Mutating a nanobody against a putative Se/S carrier protein

The surface this nanobody covers is made of beta strands, one side of a helix and nearby loops, with many charged side chains and a few hydrophobic ones. It belongs to the putative Se/S carrier protein-like domain-containing protein from Eubacteriales. All structures and changes in binding here come from computation, not experiment.

Target sequence: MKSQQQNNVVIVTFYSISSCLMLNNKLKEIGIQSLIIPTPRDLSSSCGNSLATSIKNREALEKVIDEFDYEVDRVEDYCLYESDKLKEIL

Starting nanobody: EVQLLESGGGLVQPGGSLRLSCAASGFSIRHQSMSWVRQAPGKGPEWVSGIRGSRATTYYADSVKGRFTISRDNSKNTLYLQMNSLRAEDTAVYYCAKYYFDGNLPIILYRGQGTLVTVSS

A model of the two together, with the target as the first chain:
Amino acid sequence: MKSQQQNNVVIVTFYSISSCLMLNNKLKEIGIQSLIIPTPRDLSSSCGNSLATSIKNREALEKVIDEFDYEVDRVEDYCLYESDKLKEIL
Amino acid sequence: EVQLLESGGGLVQPGGSLRLSCAASGFSIRHQSMSWVRQAPGKGPEWVSGIRGSRATTYYADSVKGRFTISRDNSKNTLYLQMNSLRAEDTAVYYCAKYYFDGNLPIILYRGQGTLVTVSS
Repeated sequence: MKSQQQNNVVIVTFYSISSCLMLNNKLKEIGIQSLIIPTPRDLSSSCGNSLATSIKNREALEKVIDEFDYEVDRVEDYCLYESDKLKEIL
Repeated sequence: EVQLLESGGGLVQPGGSLRLSCAASGFSIRHQSMSWVRQAPGKGPEWVSGIRGSRATTYYADSVKGRFTISRDNSKNTLYLQMNSLRAEDTAVYYCAKYYFDGNLPIILYRGQGTLVTVSS
């Protein structure tokens, strides 16, 4: 369990960059760490930017998305390779 | 934790219909990539149908197009597979699956224990 969670995130894709920025700002307002990344190639989407947050934040993230229309496309479990920026959100 | 529970399988005559259900917990199915996969006796797993994204885009294997319909009910957090015009070759254990991605081909990380569909005269 622990070894499988080290790089596990939830990635949110969007139909527009403005929706990505809005959700990112909302998550920061409520204290959820998140990172805007280039959309991974295997998650084809309309927008080239996506949002990543630790998988531990899934429930809070889903609640925020349900409350506001951020024009979210996909919400997917994803394993990202570790980086200094990724560590900030883990 | 993510859990998936399939139900609705049974014995049915050729030409008959069944609806499979997959109750999901630990995540919202609303925006997720999910699929039905089946495994017939003595064969490897076969992808049957998928659904993804907020607009519920659906995909089907050629072998089931026009006969099977994938759908979801977000209020019940449940995925469905409506199977019509069943044939003997549809006999298999059916699993719903939630994907995990890492930059390569998608991996099925979560699936339930499956529900058996037997199509026999």

Residues are numbered sequentially along each chain, not by an antibody scheme. Mutations are always in the binder, whose binding loops are CDR1, CDR2 and CDR3. Each trial builds on the best design so far and is compared with it.

Q: Trial 1 makes H to F at position 31 in CDR1 and Y to A at position 100 in CDR3. How does it fare?

A: It ranks better, and both mutations are kept. F31 retains histidine's contacts, including a backbone hydrogen bond with target V75, and also reaches the target's hydrophobic I65. A100 gives up tyrosine's bond to target N8 and its packing against D77 and C79. The added hydrophobic contact may help, but neither mutation is tested alone.

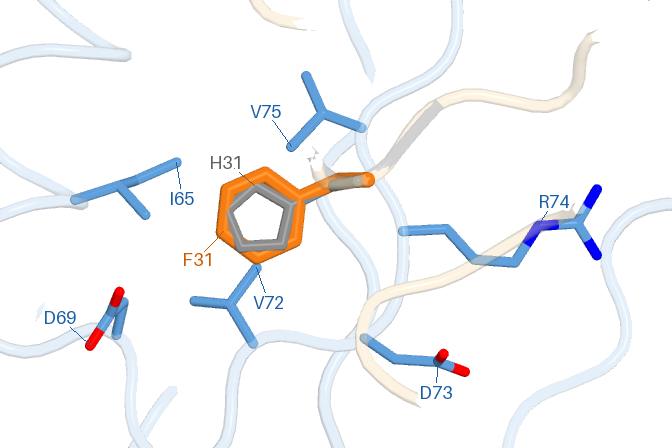
H to F at position 31, with the old side chain gray, the new one orange and target residues, including I65, V72 and V75, blue. The close-ups each come from a single predicted structure, whose polar contacts are dashed; a bond that most other predictions lack is treated as absent in the text.

Q: What follows in trial 2 from Q to Y at position 32 in CDR1 and A to P at position 100?

A: The design ranks higher, and both carry forward. Glutamine bonded to the backbone of target V75, whereas Y32 lies against target E62, V75 and E76 and hydrogen-bonds to E62. P100 meets target L43 and E76, where alanine only grazed D77. The binder also shifts, so the credit cannot be divided.

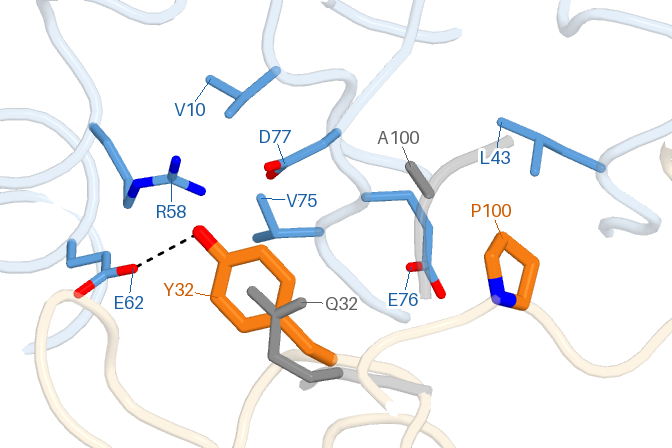
Q to Y at position 32 and A to P at position 100, with target L43, E62, V75 and E76.

Q: Trial 3 tries S to I at position 54 in CDR2. What happens?

A: It ranks far better and becomes the best design so far. I54 keeps the backbone pairing with target D73 and trades serine's other hydrogen bonds for packing against target V72. Elsewhere, binder Y32 gains a bond to target R58, and binder R55 loses a salt bridge to target E71. Covering the hydrophobic valine probably outweighs the lost polar contacts.

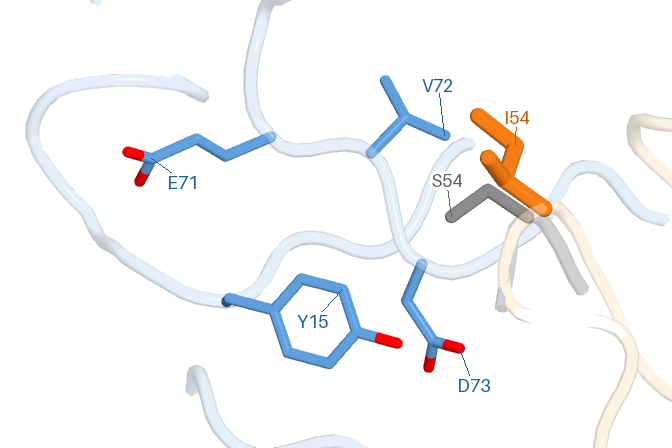
S to I at position 54, with target Y15, V72 and D73.

Q: Where does trial 4 land, with Y to K at position 32 and R to Y at position 52 in CDR2?

A: It ranks far worse. The pair removes the Y32 ring along with R52, which bonded to target S44 and formed a salt bridge with target D73. The binder can no longer be placed reliably, so its new contacts are unknown.

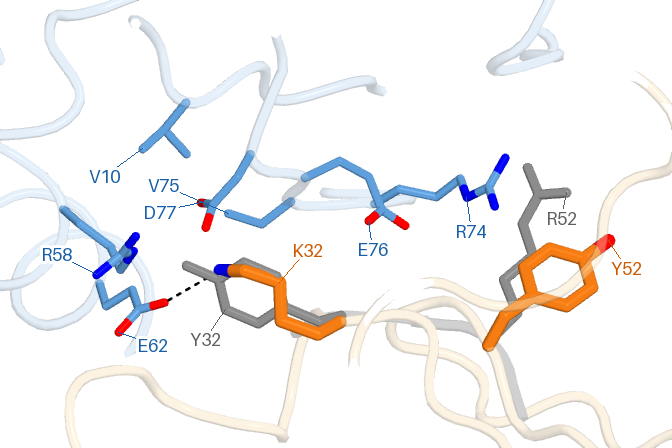
Y to K at position 32 and R to Y at position 52, with target E62, R74 and E76.

Q: What about Y to V at position 32 alone, in trial 5?

A: This ranks far lower. Valine still touches target E76, but loses the packing on E62 and V75 and the bonds to R58 and E62, and the binder shifts. It seems too short to span strand and helix as tyrosine does.

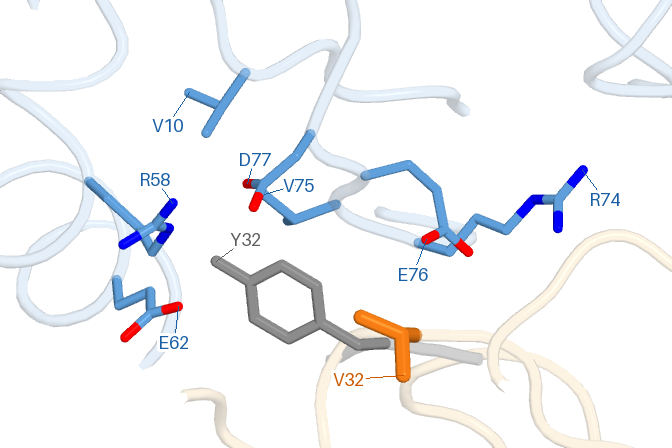
Y to V at position 32, with target R58, E62, V75 and E76.

Q: Trial 6 makes S to V at position 33 in CDR1. What is the result?

A: The design ranks far worse. Serine hydrogen-bonded to target R74 and E76, which valine merely brushes. These charged neighbours apparently suit a small hydroxyl more than a branched hydrocarbon.

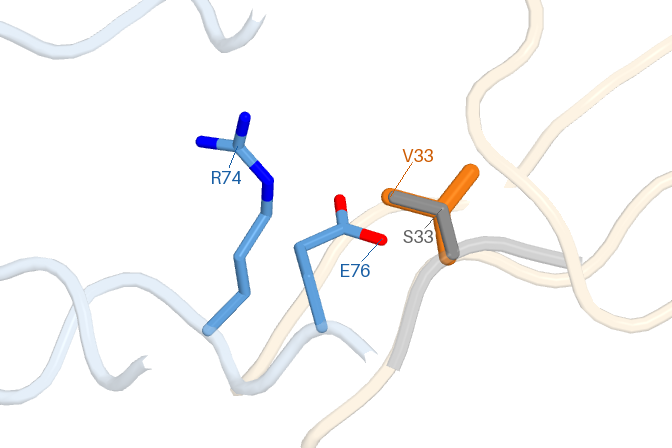
S to V at position 33, with target R74 and E76.

Q: How do F to N at position 31 and G to M at position 103 in CDR3 fare in trial 7?

A: They rank about the same and are not kept. N31 holds the backbone bond with target V75 and packs against I65 and V75, but lets go of E62 and D66. M103 reaches target D42 and L43, where glycine had no lasting contact. A gain may offset a loss, or both may matter little.

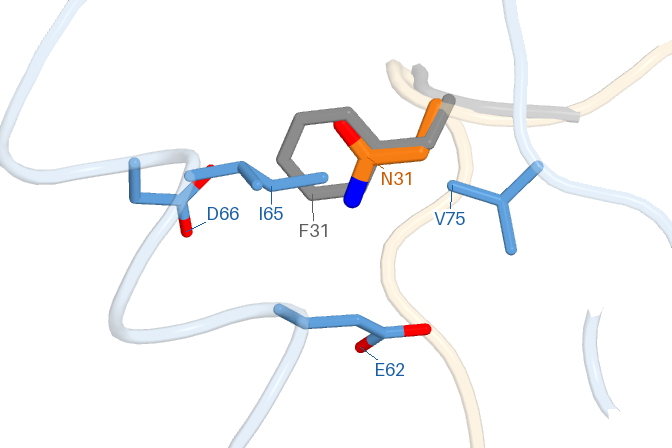
F to N at position 31, with target E62, I65, D66 and V75.

Q: Trial 8 pairs G to K at position 53 in CDR2 with G to N at position 103. How does it compare?

A: It ranks far lower, and no dependable model of the complex emerges. G53 sat lightly against target D73 and R74, while G103 made no regular contact. Lysine may be crowded there or repelled by R74, though the pair leaves the cause open.

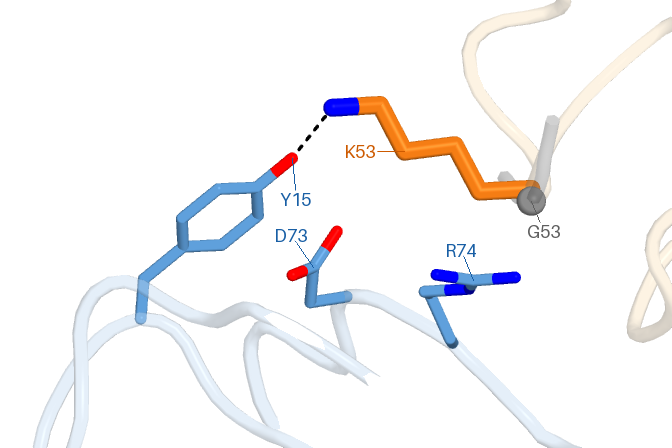
G to K at position 53, with target Y15, D73 and R74.

Q: In trial 9, what comes of Y to I at position 32 and L to W at position 105 in CDR3?

A: The result ranks far worse, with the binder's placement uncertain. L105 had no stable hold on the target, so losing tyrosine's packing and hydrogen bonds is the likelier cause, in line with trial 5.

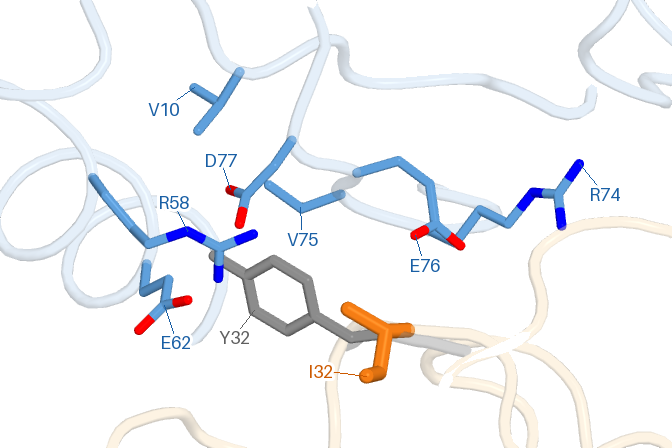
Y to I at position 32, with target R58, E62, V75 and E76.

Q: Trial 10 combines G to Q at position 53 with D to F at position 102 in CDR3. Where does it rank?

A: It ranks far lower, and the new contacts cannot be read with confidence. D102 had bonded to target S44 and paired with target R74. Both trials that replace G53 fare badly, suggesting little room there, but neither isolates it.

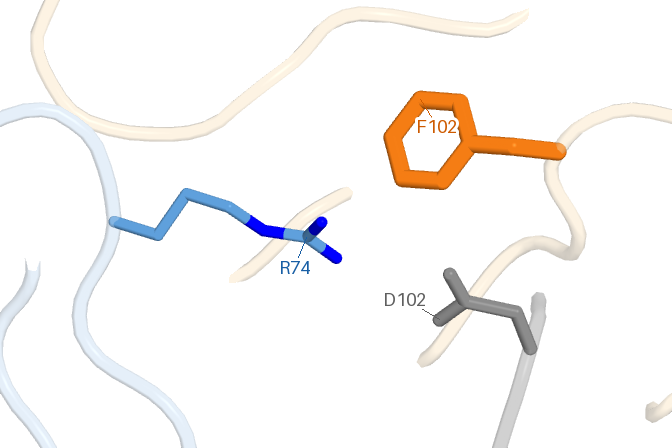
D to F at position 102, with target R74 and the old binder overlaid on the new pose.

Q: What do F to H at position 31 and Y to N at position 32 do in trial 11?

A: Together they rank far worse. H31 keeps most of phenylalanine's contacts and hydrogen-bonds to target D66. N32 hardly reaches target E62, V75 and E76, against which tyrosine rested, so position 32 is the stronger suspect.

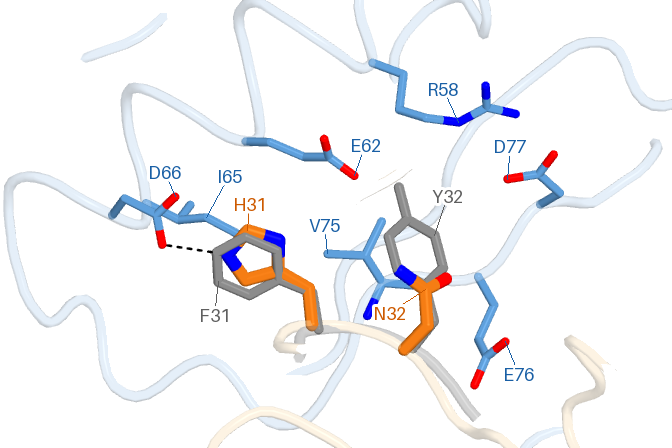
F to H at position 31 and Y to N at position 32, with target E62, D66, V75 and E76.

Q: And F to I at position 31, in trial 12?

A: It ranks far lower. Isoleucine loses the packing against target I65 and D66 and the backbone bond with V75, while binder Y32 and S33 also lose hydrogen bonds. H, F and N all keep that V75 bond, so branching close to the backbone may disturb the loop's fit.

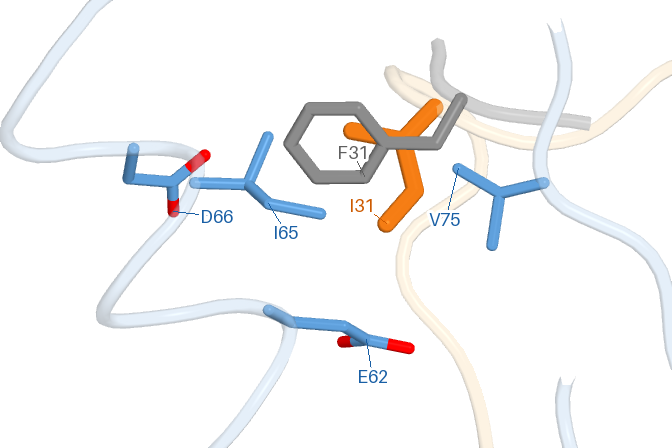
F to I at position 31, with target E62, I65, D66 and V75.

Q: Trial 13 makes F to Y at position 27 in CDR1 and R to Q at position 52. What follows?

A: The design ranks far worse. Either ring at position 27 only skims target R58 and E62. Q52 loses arginine's bonds to target S44, its salt bridge with D73 and its packing along R74. That loss is the plausible cause, although it is not tested separately.

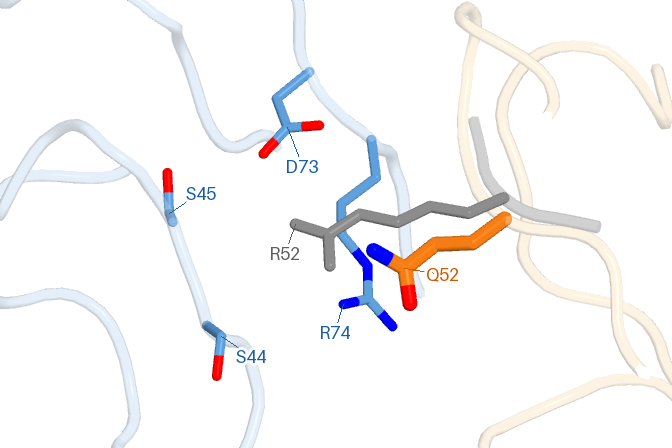
R to Q at position 52, with target S44, D73 and R74.

Q: How does D to A at position 102 turn out in trial 14?

A: It ranks about level and is not adopted. Alanine drops the bonds to target S44 and the salt bridge with target R74, while the backbone of binder P100 picks up a bond to R74. Aspartate's contacts appear dispensable or replaceable.

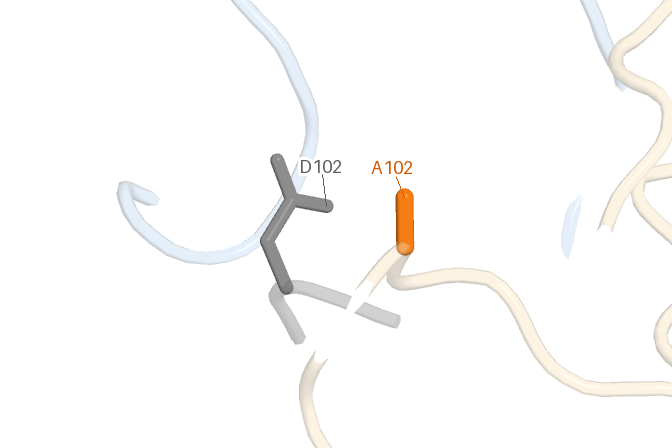
D to A at position 102, with the old binder overlaid on the new pose and no target residue near enough to draw.

Q: Trial 15 tries N to Y at position 104 and I to L at position 108, both in CDR3. What happens?

A: The ranking is essentially unchanged, and neither is kept. Neither position engages the target consistently, before or after. Binder Y32 loses its bond to target R58, which suggests that this bond alone counts for little.

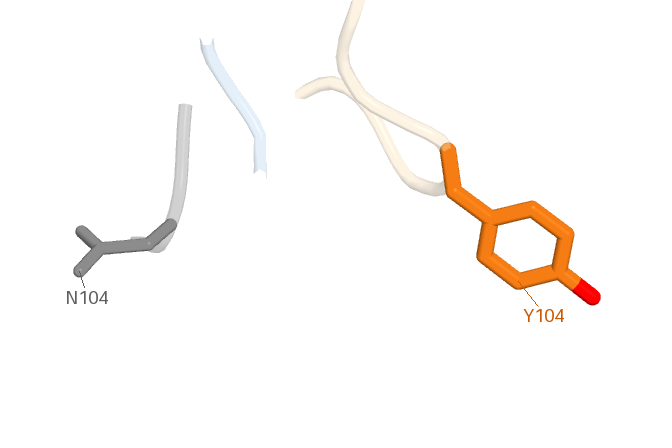
N to Y at position 104, with the old binder overlaid on the new pose and no target residue in drawing range.

Q: What does I to H at position 54 bring in trial 16?

A: It ranks far worse. The backbone pairing with target D73 survives, but the packing against V72 disappears. A flat, polar ring probably covers that valine less well than isoleucine does.

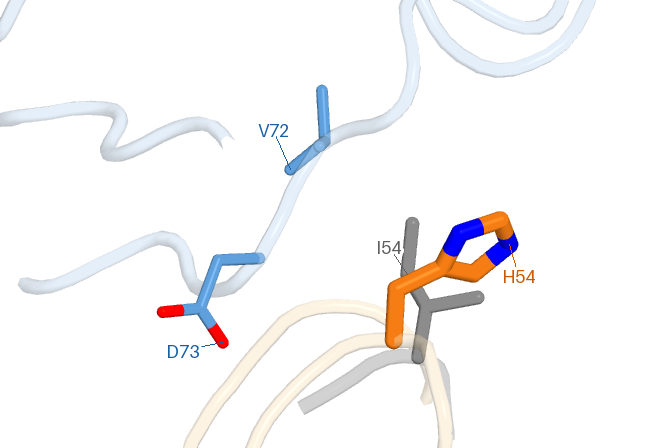
I to H at position 54, with target V72 and D73.

Q: Trial 17 joins I to Y at position 54 with P to G at position 100. How does it do?

A: It ranks lower. Y54 keeps the backbone bond with target D73 but misses V72. G100 exchanges proline's contact with target E76 for a backbone bond to target Q5. Binder R52 loses its salt bridge, while binder F101 gains contacts with target L43, E76 and D77 that may soften the loss.

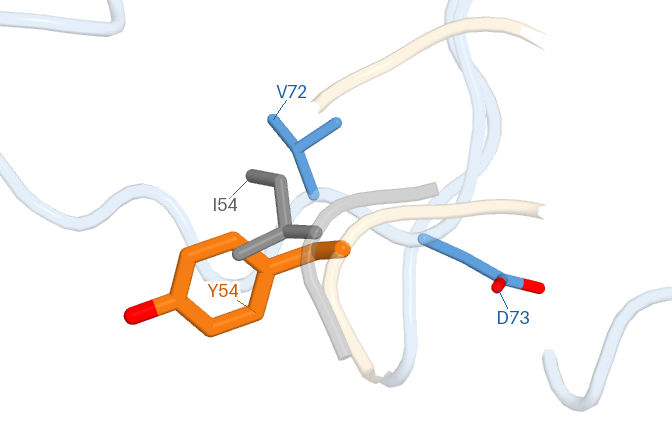
I to Y at position 54, with target V72 and D73.

Q: How does F to K at position 27 compare in trial 18?

A: It ranks far worse. Both side chains only graze target R58 and E62, so direct contacts do not explain the drop. Binder Y32 and S33 each lose a hydrogen bond, hinting that the ring supports the shape of CDR1.

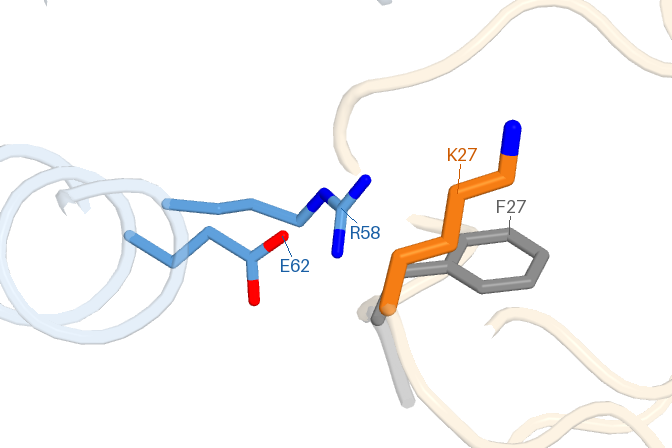
F to K at position 27, with target R58 and E62.

The best design overall comes from trial 3. It differs from the start by F31, Y32, I54 and P100, ranks far higher, and has a confidently predicted interface.

Final sequence: EVQLLESGGGLVQPGGSLRLSCAASGFSIRFYSMSWVRQAPGKGPEWVSGIRGIRATTYYADSVKGRFTISRDNSKNTLYLQMNSLRAEDTAVYYCAKYPFDGNLPIILYRGQGTLVTVSS

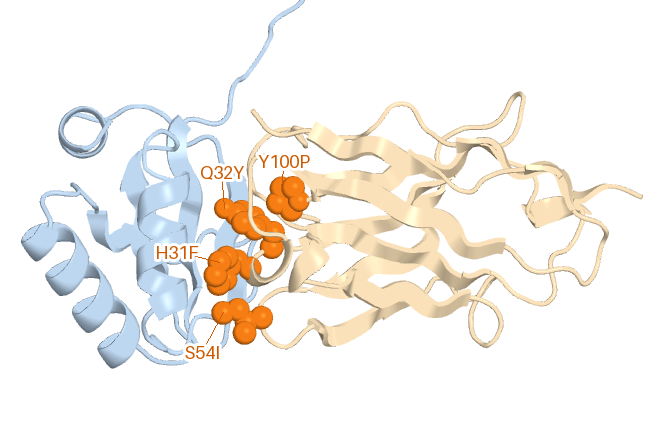
The whole final complex, with the target pale blue, the binder pale orange and side chains that differ from the start as orange spheres.

The predictions favor a binder whose CDR1 bridges the target's strand and helix. Position 31 suits a residue such as F that touches target I65 and preserves the backbone bond with V75. Position 32 calls for tyrosine's reach and ring, and position 33 for a small polar serine beside target R74 and E76. In CDR2, they favor an aliphatic I54 against target V72 and, on the evidence of paired mutations, R52 near target S44 and D73 with glycine at position 53. Binder R30, R55, K98 and Y110 also make modelled contacts but are untested.

In CDR3, P100 rests against target E76, though its own contribution is unresolved, and A102 or the Y104 and L108 pair makes little difference. The predictions disfavor smaller or nonaromatic replacements for Y32, isoleucine at position 31, valine at position 33, lysine at position 27, and polar or aromatic side chains at position 54 that fail to pack against target V72.